# Nanobody variants against a GIY-YIG domain-containing protein

The target was a GIY-YIG domain-containing protein from Alphaproteobacteria.

Target sequence: MGASGIEDKYFVYIMTNRPRGTFYVGFTSDLIKRVWQHRTHQLKNSFTDRYNLERLVWVENYREVTVAIQREKRIKRWRRAWKIELVERSNPDWRDLWEDFRF

Starting nanobody, numbered sequentially along the chain: EVQLVESGGGLVQPGGSLTLSCAASGFIFYISPMAWYRQAPGKKRELVAGITTLGMIEYMDSVKGRFTISRDNAKNSVYLQMNSLRAEDTAVYYCATRYFLFIKKVLRARELWGQGTLVTVSS

Predicted complex (target, then binder):
């Protein structure tokens, strides 16, 4: 029996405004709520609010919080070209992945 | 092991009520959108109702006010309460979702459909 509702609760994610646009790299333990907050501009004066970063284009999931935080910090320091390559490897069409959480 | 199992279909008279249930297993339920679709003979499958984790709900126009979708994340289940049933509601009803896998830690979405449950509204 799988343990439903555990476990891999930590997410590193990238928001953007358009394909190859301005990027925000974030970490969260509640992906759906956090992305919704970004998309609805609930995080006033944040980077995502100021630059209208509403598209979710990349997500990784981690079991361990420290590993996720280290990954987030590492990606934040990457050059722009490396972030583009990361996204395009799994999402070459720059789809807004939020659509996968809608029916 | 990944599955959706519908129950609650049957024969009912016009104006009657039914509750459809859908039990999910084998995937992370709380991040998955849940939906009910229906397909009548000779018709295209159509979205009846959908619900996200945040409780955002949509209904097709013809069922608004008559049908109510809900989810129970503790029971990994989604429900469709159908009231004031009409002959036009006769169809096979399907529970559907996109479930999520992390392949090399990267998010992948896959469609998942139940087997369907028949609802017949007839005098």
């Amino acid at each position: 029996m799988g343990a439903s509702g555990i476990e891999d609760k930590y997410f590193v994610y990238i928001m953007t405004n358009r394909p190859r646009g301005t990027f925000y790299v974030g970490f969260t333990s509640d992906l759906i709520k956090r992305v919704w907050q970004h998309r609805t501009h609930q995080l006033k004066n944040s980077f995502t609010d100021r630059y209208n970063l509403e598209r979710l284009v990349w997500v990784e999931n981690y079991r361990e919080v420290t590993v996720a935080i280290q990954r987030e910090k590492r990606i934040k320091r990457w050059r722009r070209a490396w972030k583009i390559e990361l996204v395009e490897r799994s999402n070459p069409d720059w789809r807004d992945l939020w659509e996968d959480f809608r029916f | 092991e990944v599955q959706l199992v519908e129950s609650g279909g049957g024969l009912v008279q016009p104006g009657g009520s039914l509750t459809l249930s859908c039990a999910a297993s084998g995937f992370i339920f709380y991040i998955s959108p849940m939906a009910w679709y229906r397909q009548a003979p000779g018709k295209k499958r159509e979205l009846v109702a959908g619900i996200t984790t945040l409780g955002m709900i949509e209904y097709m126009d013809s069922v608004k006010g008559r049908f109510t979708i809900s989810r129970d994340n503790a029971k990994n289940s989604v429900y469709l309460q159908m009231n004031s049933l009409r002959a036009e509601d006769t169809a096979v009803y399907y529970c559907a979702t996109r479930y999520f896998l992390f392949i090399k830690k990267v998010l992948r979405a896959r469609e998942l459909w139940g087997q369907g449950t028949l609802v017949t509204v007839s005098s």

All structures and outcomes described here were predicted by computation, and none was checked by experiment.

Step 1. The mutation I51V shortened Ile51, a CDR2 residue of the binder that only grazed target Phe103. The calculation was indifferent, and the starting design remained the current lead. Val51 kept the same marginal contact, which suggests that the missing methyl group had contributed little.

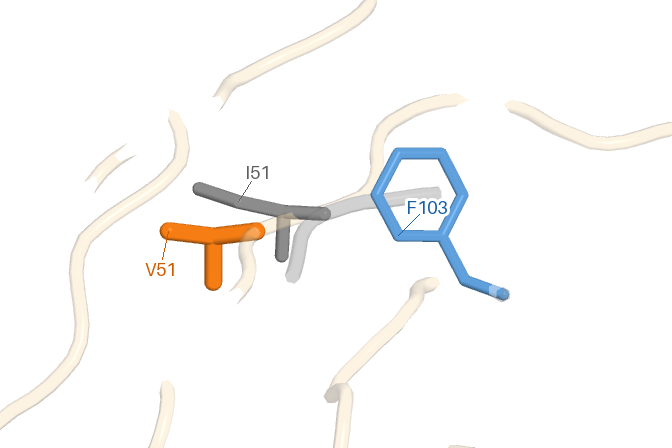
Close-up of I51V beside target Phe103, with the old side chain in gray, the new one in orange and the target in blue. These views use one predicted model apiece and draw its polar contacts as dashes; some don't hold up in repeat predictions, and the text doesn't count them.

Step 2. E58K reversed the charge of Glu58 in CDR2, which lay against target Phe103. Predicted affinity was essentially unchanged, and the mutation was not kept. Lys58 rested on the same residue, while binder Ile31 gained contact with target Phe101. The packing at position 58 probably relied on the methylene groups common to glutamate and lysine more than on charge.

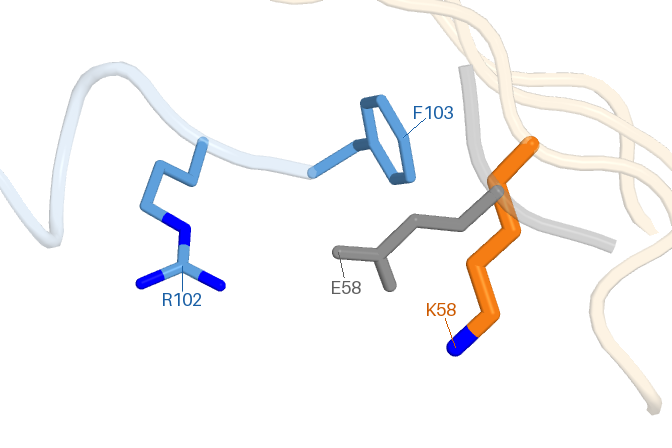
E58K, shown with target Arg102 and Phe103.

Step 3. T53G removed the side chain of Thr53, a CDR2 residue with no persistent target contact. The calculation favored this variant, and it became the current lead. Gly53 only brushed target Ile32, but binder Ile31 now reached target Phe101, and binder Leu54 reached target Trp98. The small size and backbone freedom of glycine may have let these nonpolar neighbors settle against the target's aromatic residues.

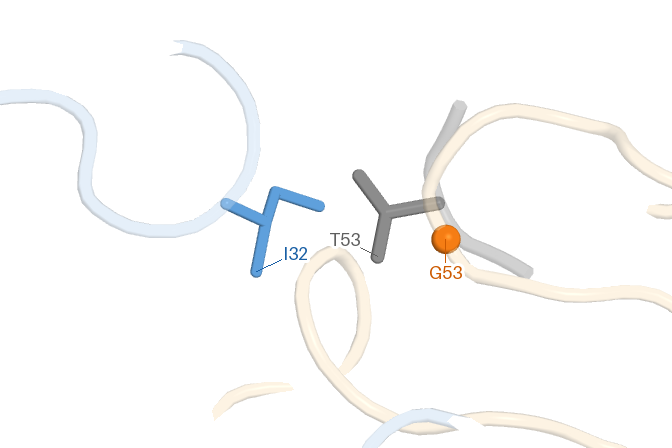
T53G, shown with target Ile32.

Step 4. I103T placed a smaller, polar residue at Ile103 in CDR3, which had no lasting contact with the target. The change was computed to be neutral and was set aside. Thr103 was equally unengaged, a likely reason for the tolerance, although binder Val106 picked up a contact with target Glu60.

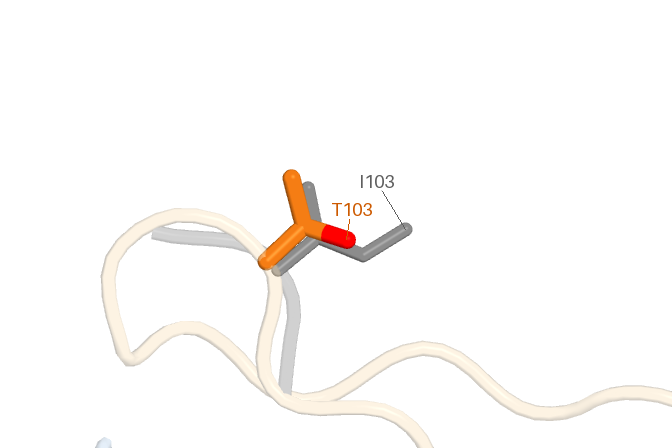
I103T, with no target residue near enough to be drawn.

Step 5. A109S added a hydroxyl to Ala109 in CDR3, which sat against target Asp100. The mutation was expected to enhance affinity and joined T53G in the current lead. Ser109 preserved the packing and formed a hydrogen bond to that aspartate. Binder Arg98 also gained a salt bridge to it, giving up hydrogen bonds to the backbone of target Glu99, Asp100 and Arg102. The benefit plausibly came from supplying one carboxylate with both a hydroxyl donor and a positive charge.

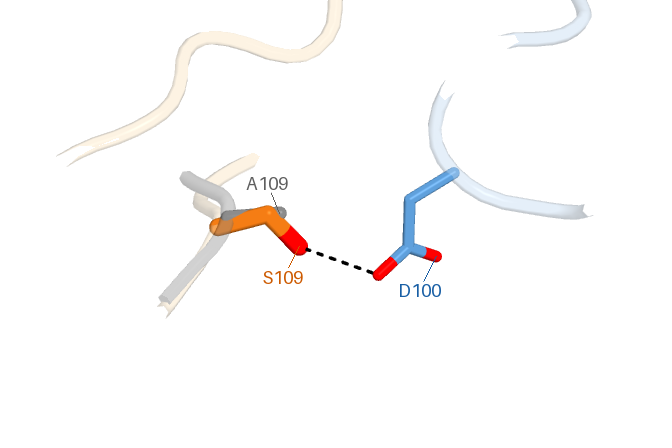
A109S, shown with target Asp100.

Step 6. F100Y added a hydroxyl to the ring of Phe100 in CDR3, which packed against target Asp100 and Phe101. The variant was strongly disfavored by the calculation and was dropped. No reliable binding geometry emerged, so its contacts could not be assigned. One possibility is that the site had neither room nor a hydrogen-bonding partner for a polar group at the ring's tip.

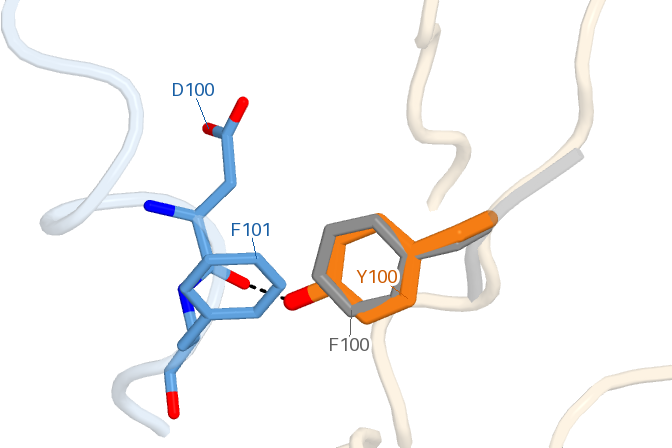
F100Y, shown with target Asp100 and Phe101.

Step 7. F102T replaced Phe102 in CDR3, which touched target Phe11 and Asn61, with a small polar residue. Favored by the calculation, it was added to the current lead. Thr102 retained only the contact with Asn61, and binder Ile28 newly met target Glu7. Removing the ring may have eased the fit of the surrounding loops, although the contacts alone did not establish why the exchange helped.

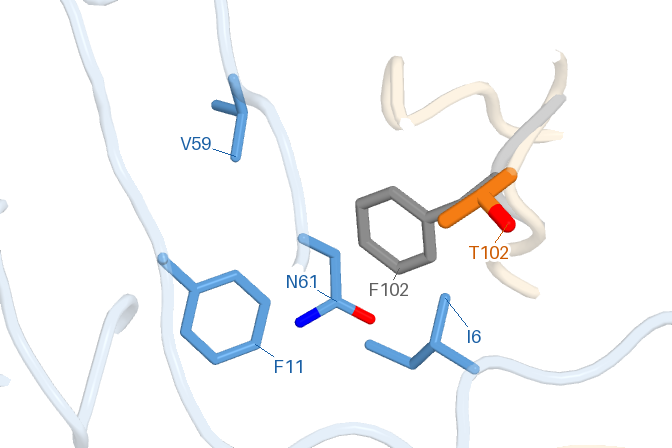
F102T, shown with target Ile6, Phe11, Val59 and Asn61.

Step 8. T52L put a larger, nonpolar side chain in place of Thr52 in CDR2, which bordered target Phe103. It was expected to reduce affinity sharply, and threonine was retained. Leu52 touched both Phe103 and Arg102 of the target, so no lost contact accounted for the result. Leucine may have been too bulky for this space, or the threonine hydroxyl may have helped shape the loop.

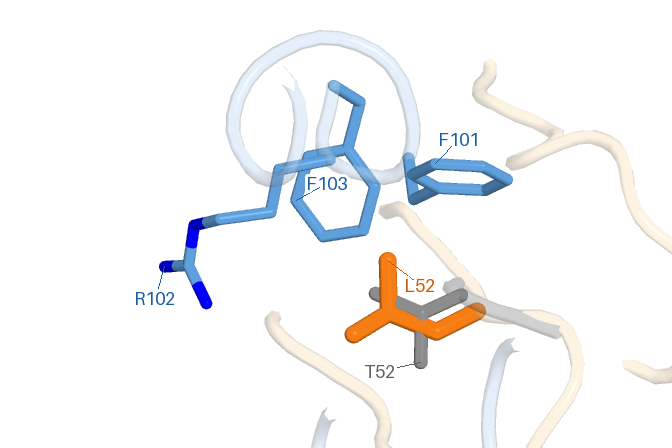
T52L, shown with target Phe101, Arg102 and Phe103.

Step 9. G50R introduced a long, charged side chain at Gly50 in CDR2, previously in only glancing contact with target Phe103. The calculation disfavored it, and the current lead stood. Arg50 formed a hydrogen bond to the backbone of that phenylalanine, which lost its contacts with binder Leu47, Thr52 and Glu58 and lay instead against binder Ala96, Arg98 and Glu111. Arginine apparently displaced the ring from a space that glycine had left open.

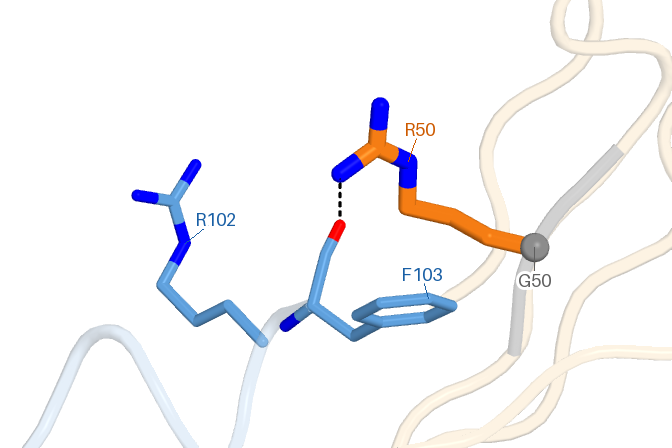
G50R, shown with target Arg102 and Phe103.

Step 10. A35Y exchanged the methyl group of Ala35 in CDR1, another neighbor of target Phe103, for an aromatic side chain. A large reduction in affinity was expected, and the mutation was discarded. Tyr35 still touched Phe103 and made a hydrogen bond to the backbone of target Arg102. However, binder Pro33 lost contact with Arg102, and binder Leu47 with Phe103. As at position 50, a new hydrogen bond seemed unable to compensate for disturbed packing.

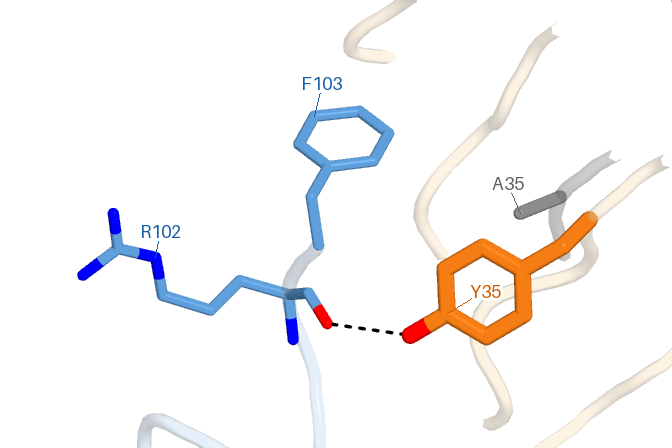
A35Y, shown with target Arg102 and Phe103.

Step 11. I103T was tried again, now in a design that also carried A109S and F102T, where binder Ile103 still lacked a stable target contact. The calculation again showed no preference, and isoleucine stayed. Thr103 found no steady partner either, consistent with a side chain that contributed little to recognition in either background.

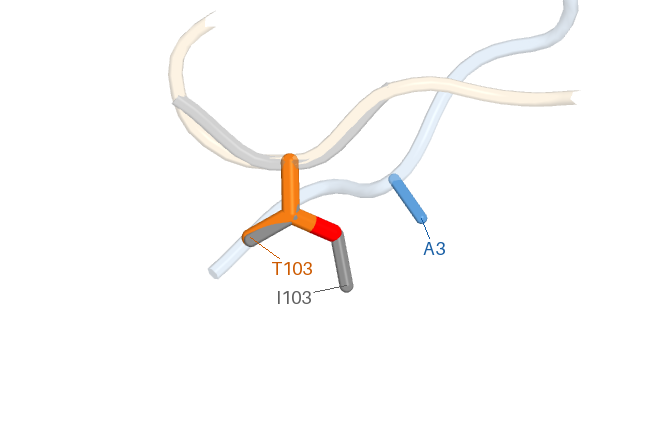
I103T, shown with target Ala3.

Step 12. M56E substituted a carboxylate-bearing side chain for Met56 in CDR2, which leaned on target Trp36. Expected affinity remained about the same, and the current lead was unchanged. Glu56 left the tryptophan and formed a salt bridge with target Arg102. Binder Thr52 also gained contact with that arginine, while binder Ile28 parted from target Glu7. The new ion pair may have roughly offset the lost packing and the cost of removing water from the charges.

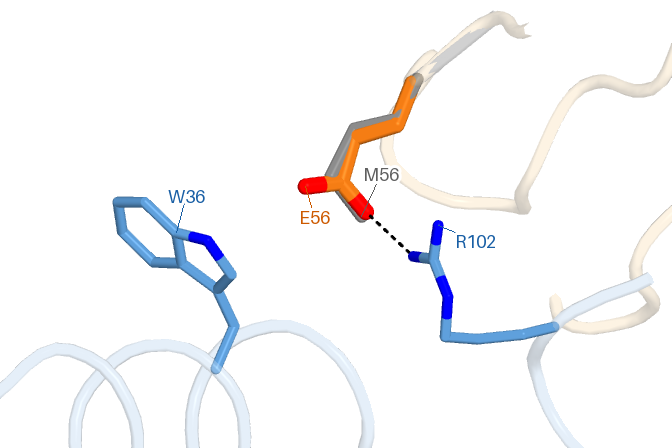
M56E, shown with target Trp36 and Arg102.

Step 13. K105G removed the side chain of Lys105 in CDR3, a residue that lay along target Glu60 and Tyr62 and shared a main-chain hydrogen bond with target Asn61. The variant was disfavored by the calculation and was not carried forward. Gly105 kept the hydrogen bond but lost both packing contacts, and binder Ile28 no longer touched target Glu7. The long lysine side chain probably mattered for covering this target strand, and glycine may also have loosened the loop.

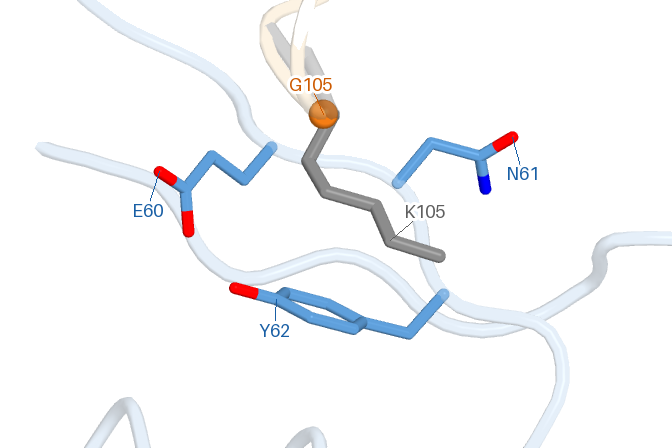
K105G, shown with target Glu60, Asn61 and Tyr62.

Step 14. P33I replaced the ring of Pro33 in CDR1, which nestled against target Phe101, Arg102 and Phe103. The calculation disfavored the mutation heavily, so proline was kept. Ile33 touched the same three residues, but contacts changed elsewhere. Binder Tyr30 gained a hydrogen bond to the backbone of target Ser29 and contact with target Asp30, and binder Arg98 bonded to the backbone of target Asp100. Binder Ile28, Leu47 and Leu54 separated from target Glu7, Phe103 and Lys33, respectively. Such scattered changes suggest that the compact, rigid proline had helped set the fit of the wider interface.

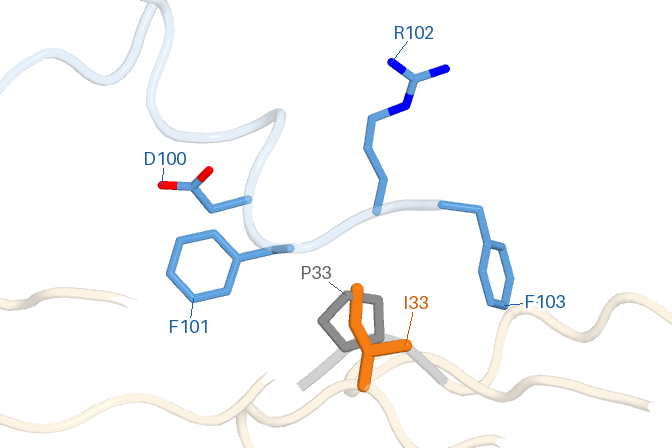
P33I, shown with target Asp100, Phe101, Arg102 and Phe103.

Step 15. F100E made binder Phe100 acidic; in the current lead, this residue contacted target Asp100 and Phe101 and shared a main-chain hydrogen bond with target Ile6. The mutation was expected to reduce affinity greatly and was rejected. The complex could not be modelled with confidence. Charge repulsion from target Asp100 may have contributed, but taken together with F100Y, the result pointed to a need for a closely fitting nonpolar side chain.

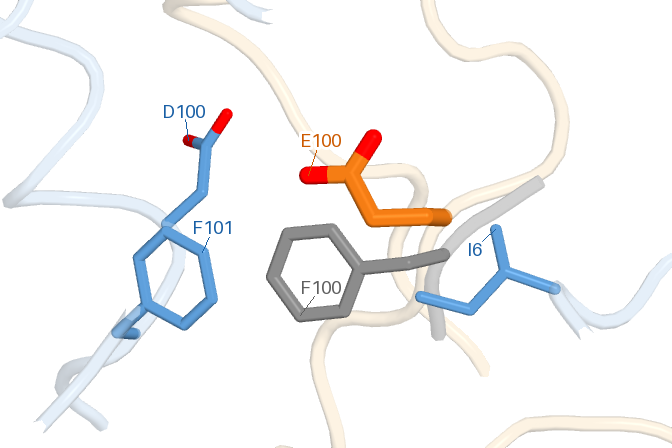
F100E laid onto the earlier design's pose, shown with target Ile6, Asp100 and Phe101.

Step 16. R98Y put a neutral aromatic residue in place of Arg98 in CDR3, which both touched target Asp100 and formed a salt bridge with it. The calculation disfavored the exchange, and arginine remained. Tyr98 still lay against the aspartate, as binder Pro33 now did too, but the salt bridge was gone. Loss of that charge pairing was the likeliest cause.

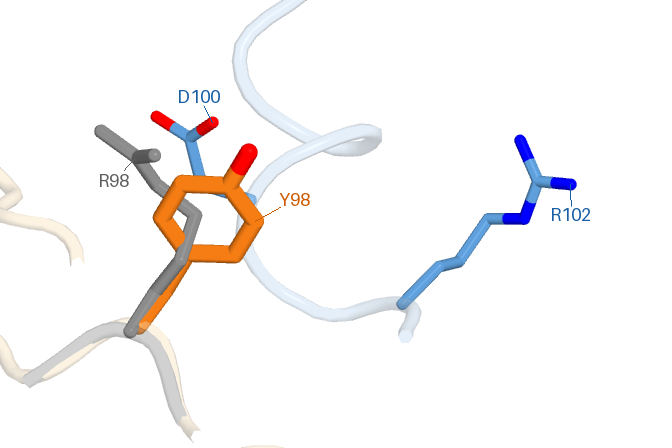
R98Y, shown with target Asp100 and Arg102.

The best design of the series carried T53G/F102T/A109S. It was strongly favored by the calculation over the starting nanobody, and its interface was predicted with confidence.

Final sequence: EVQLVESGGGLVQPGGSLTLSCAASGFIFYISPMAWYRQAPGKKRELVAGITGLGMIEYMDSVKGRFTISRDNAKNSVYLQMNSLRAEDTAVYYCATRYFLTIKKVLRSRELWGQGTLVTVSS

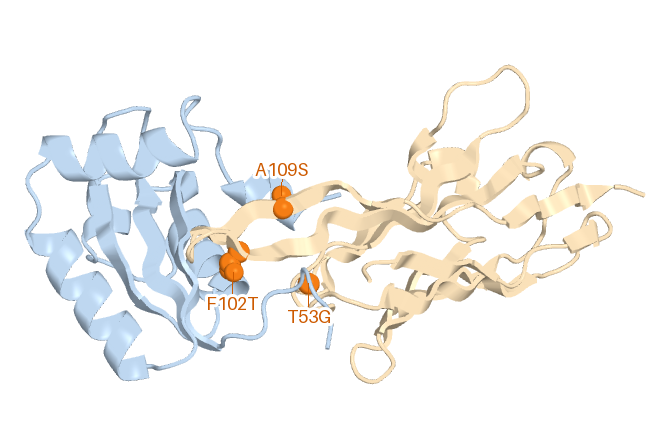
The whole final complex, with the target in pale blue, the binder in pale orange and the side chains that differ from the start as orange spheres.

The predictions favor a binder that fits closely around the target's C-terminal residues, Asp100 to Phe103. Target Phe103 is best accommodated by compact residues at binder Pro33, Ala35, Gly50 and Thr52, with Leu47 and either glutamate or lysine at position 58 completing its surroundings. Binder Phe100 supplies a nonpolar ring against target Asp100 and Phe101, while binder Arg98 and Ser109 give the aspartate a positive charge and a hydrogen-bond donor.

Along the target strand from Val59 to Tyr62, the preferred design makes main-chain hydrogen bonds through binder Lys105 and Leu107, with a long side chain at position 105 and threonine in preference to phenylalanine at 102. At the target helix bearing Ile32, Lys33 and Trp36, it uses nonpolar Leu54 with a glycine beside it. Binder positions 51, 56, 58 and 103 tolerated the mutations tried, without predicted gain.

The predictions argue against adding bulk around target Phe103, placing polar groups at binder position 100, removing the charge of binder Arg98 or stripping the side chain from binder Lys105. An extra hydrogen bond is not expected to enhance affinity when it comes at the expense of the packing around the target's terminal phenylalanine.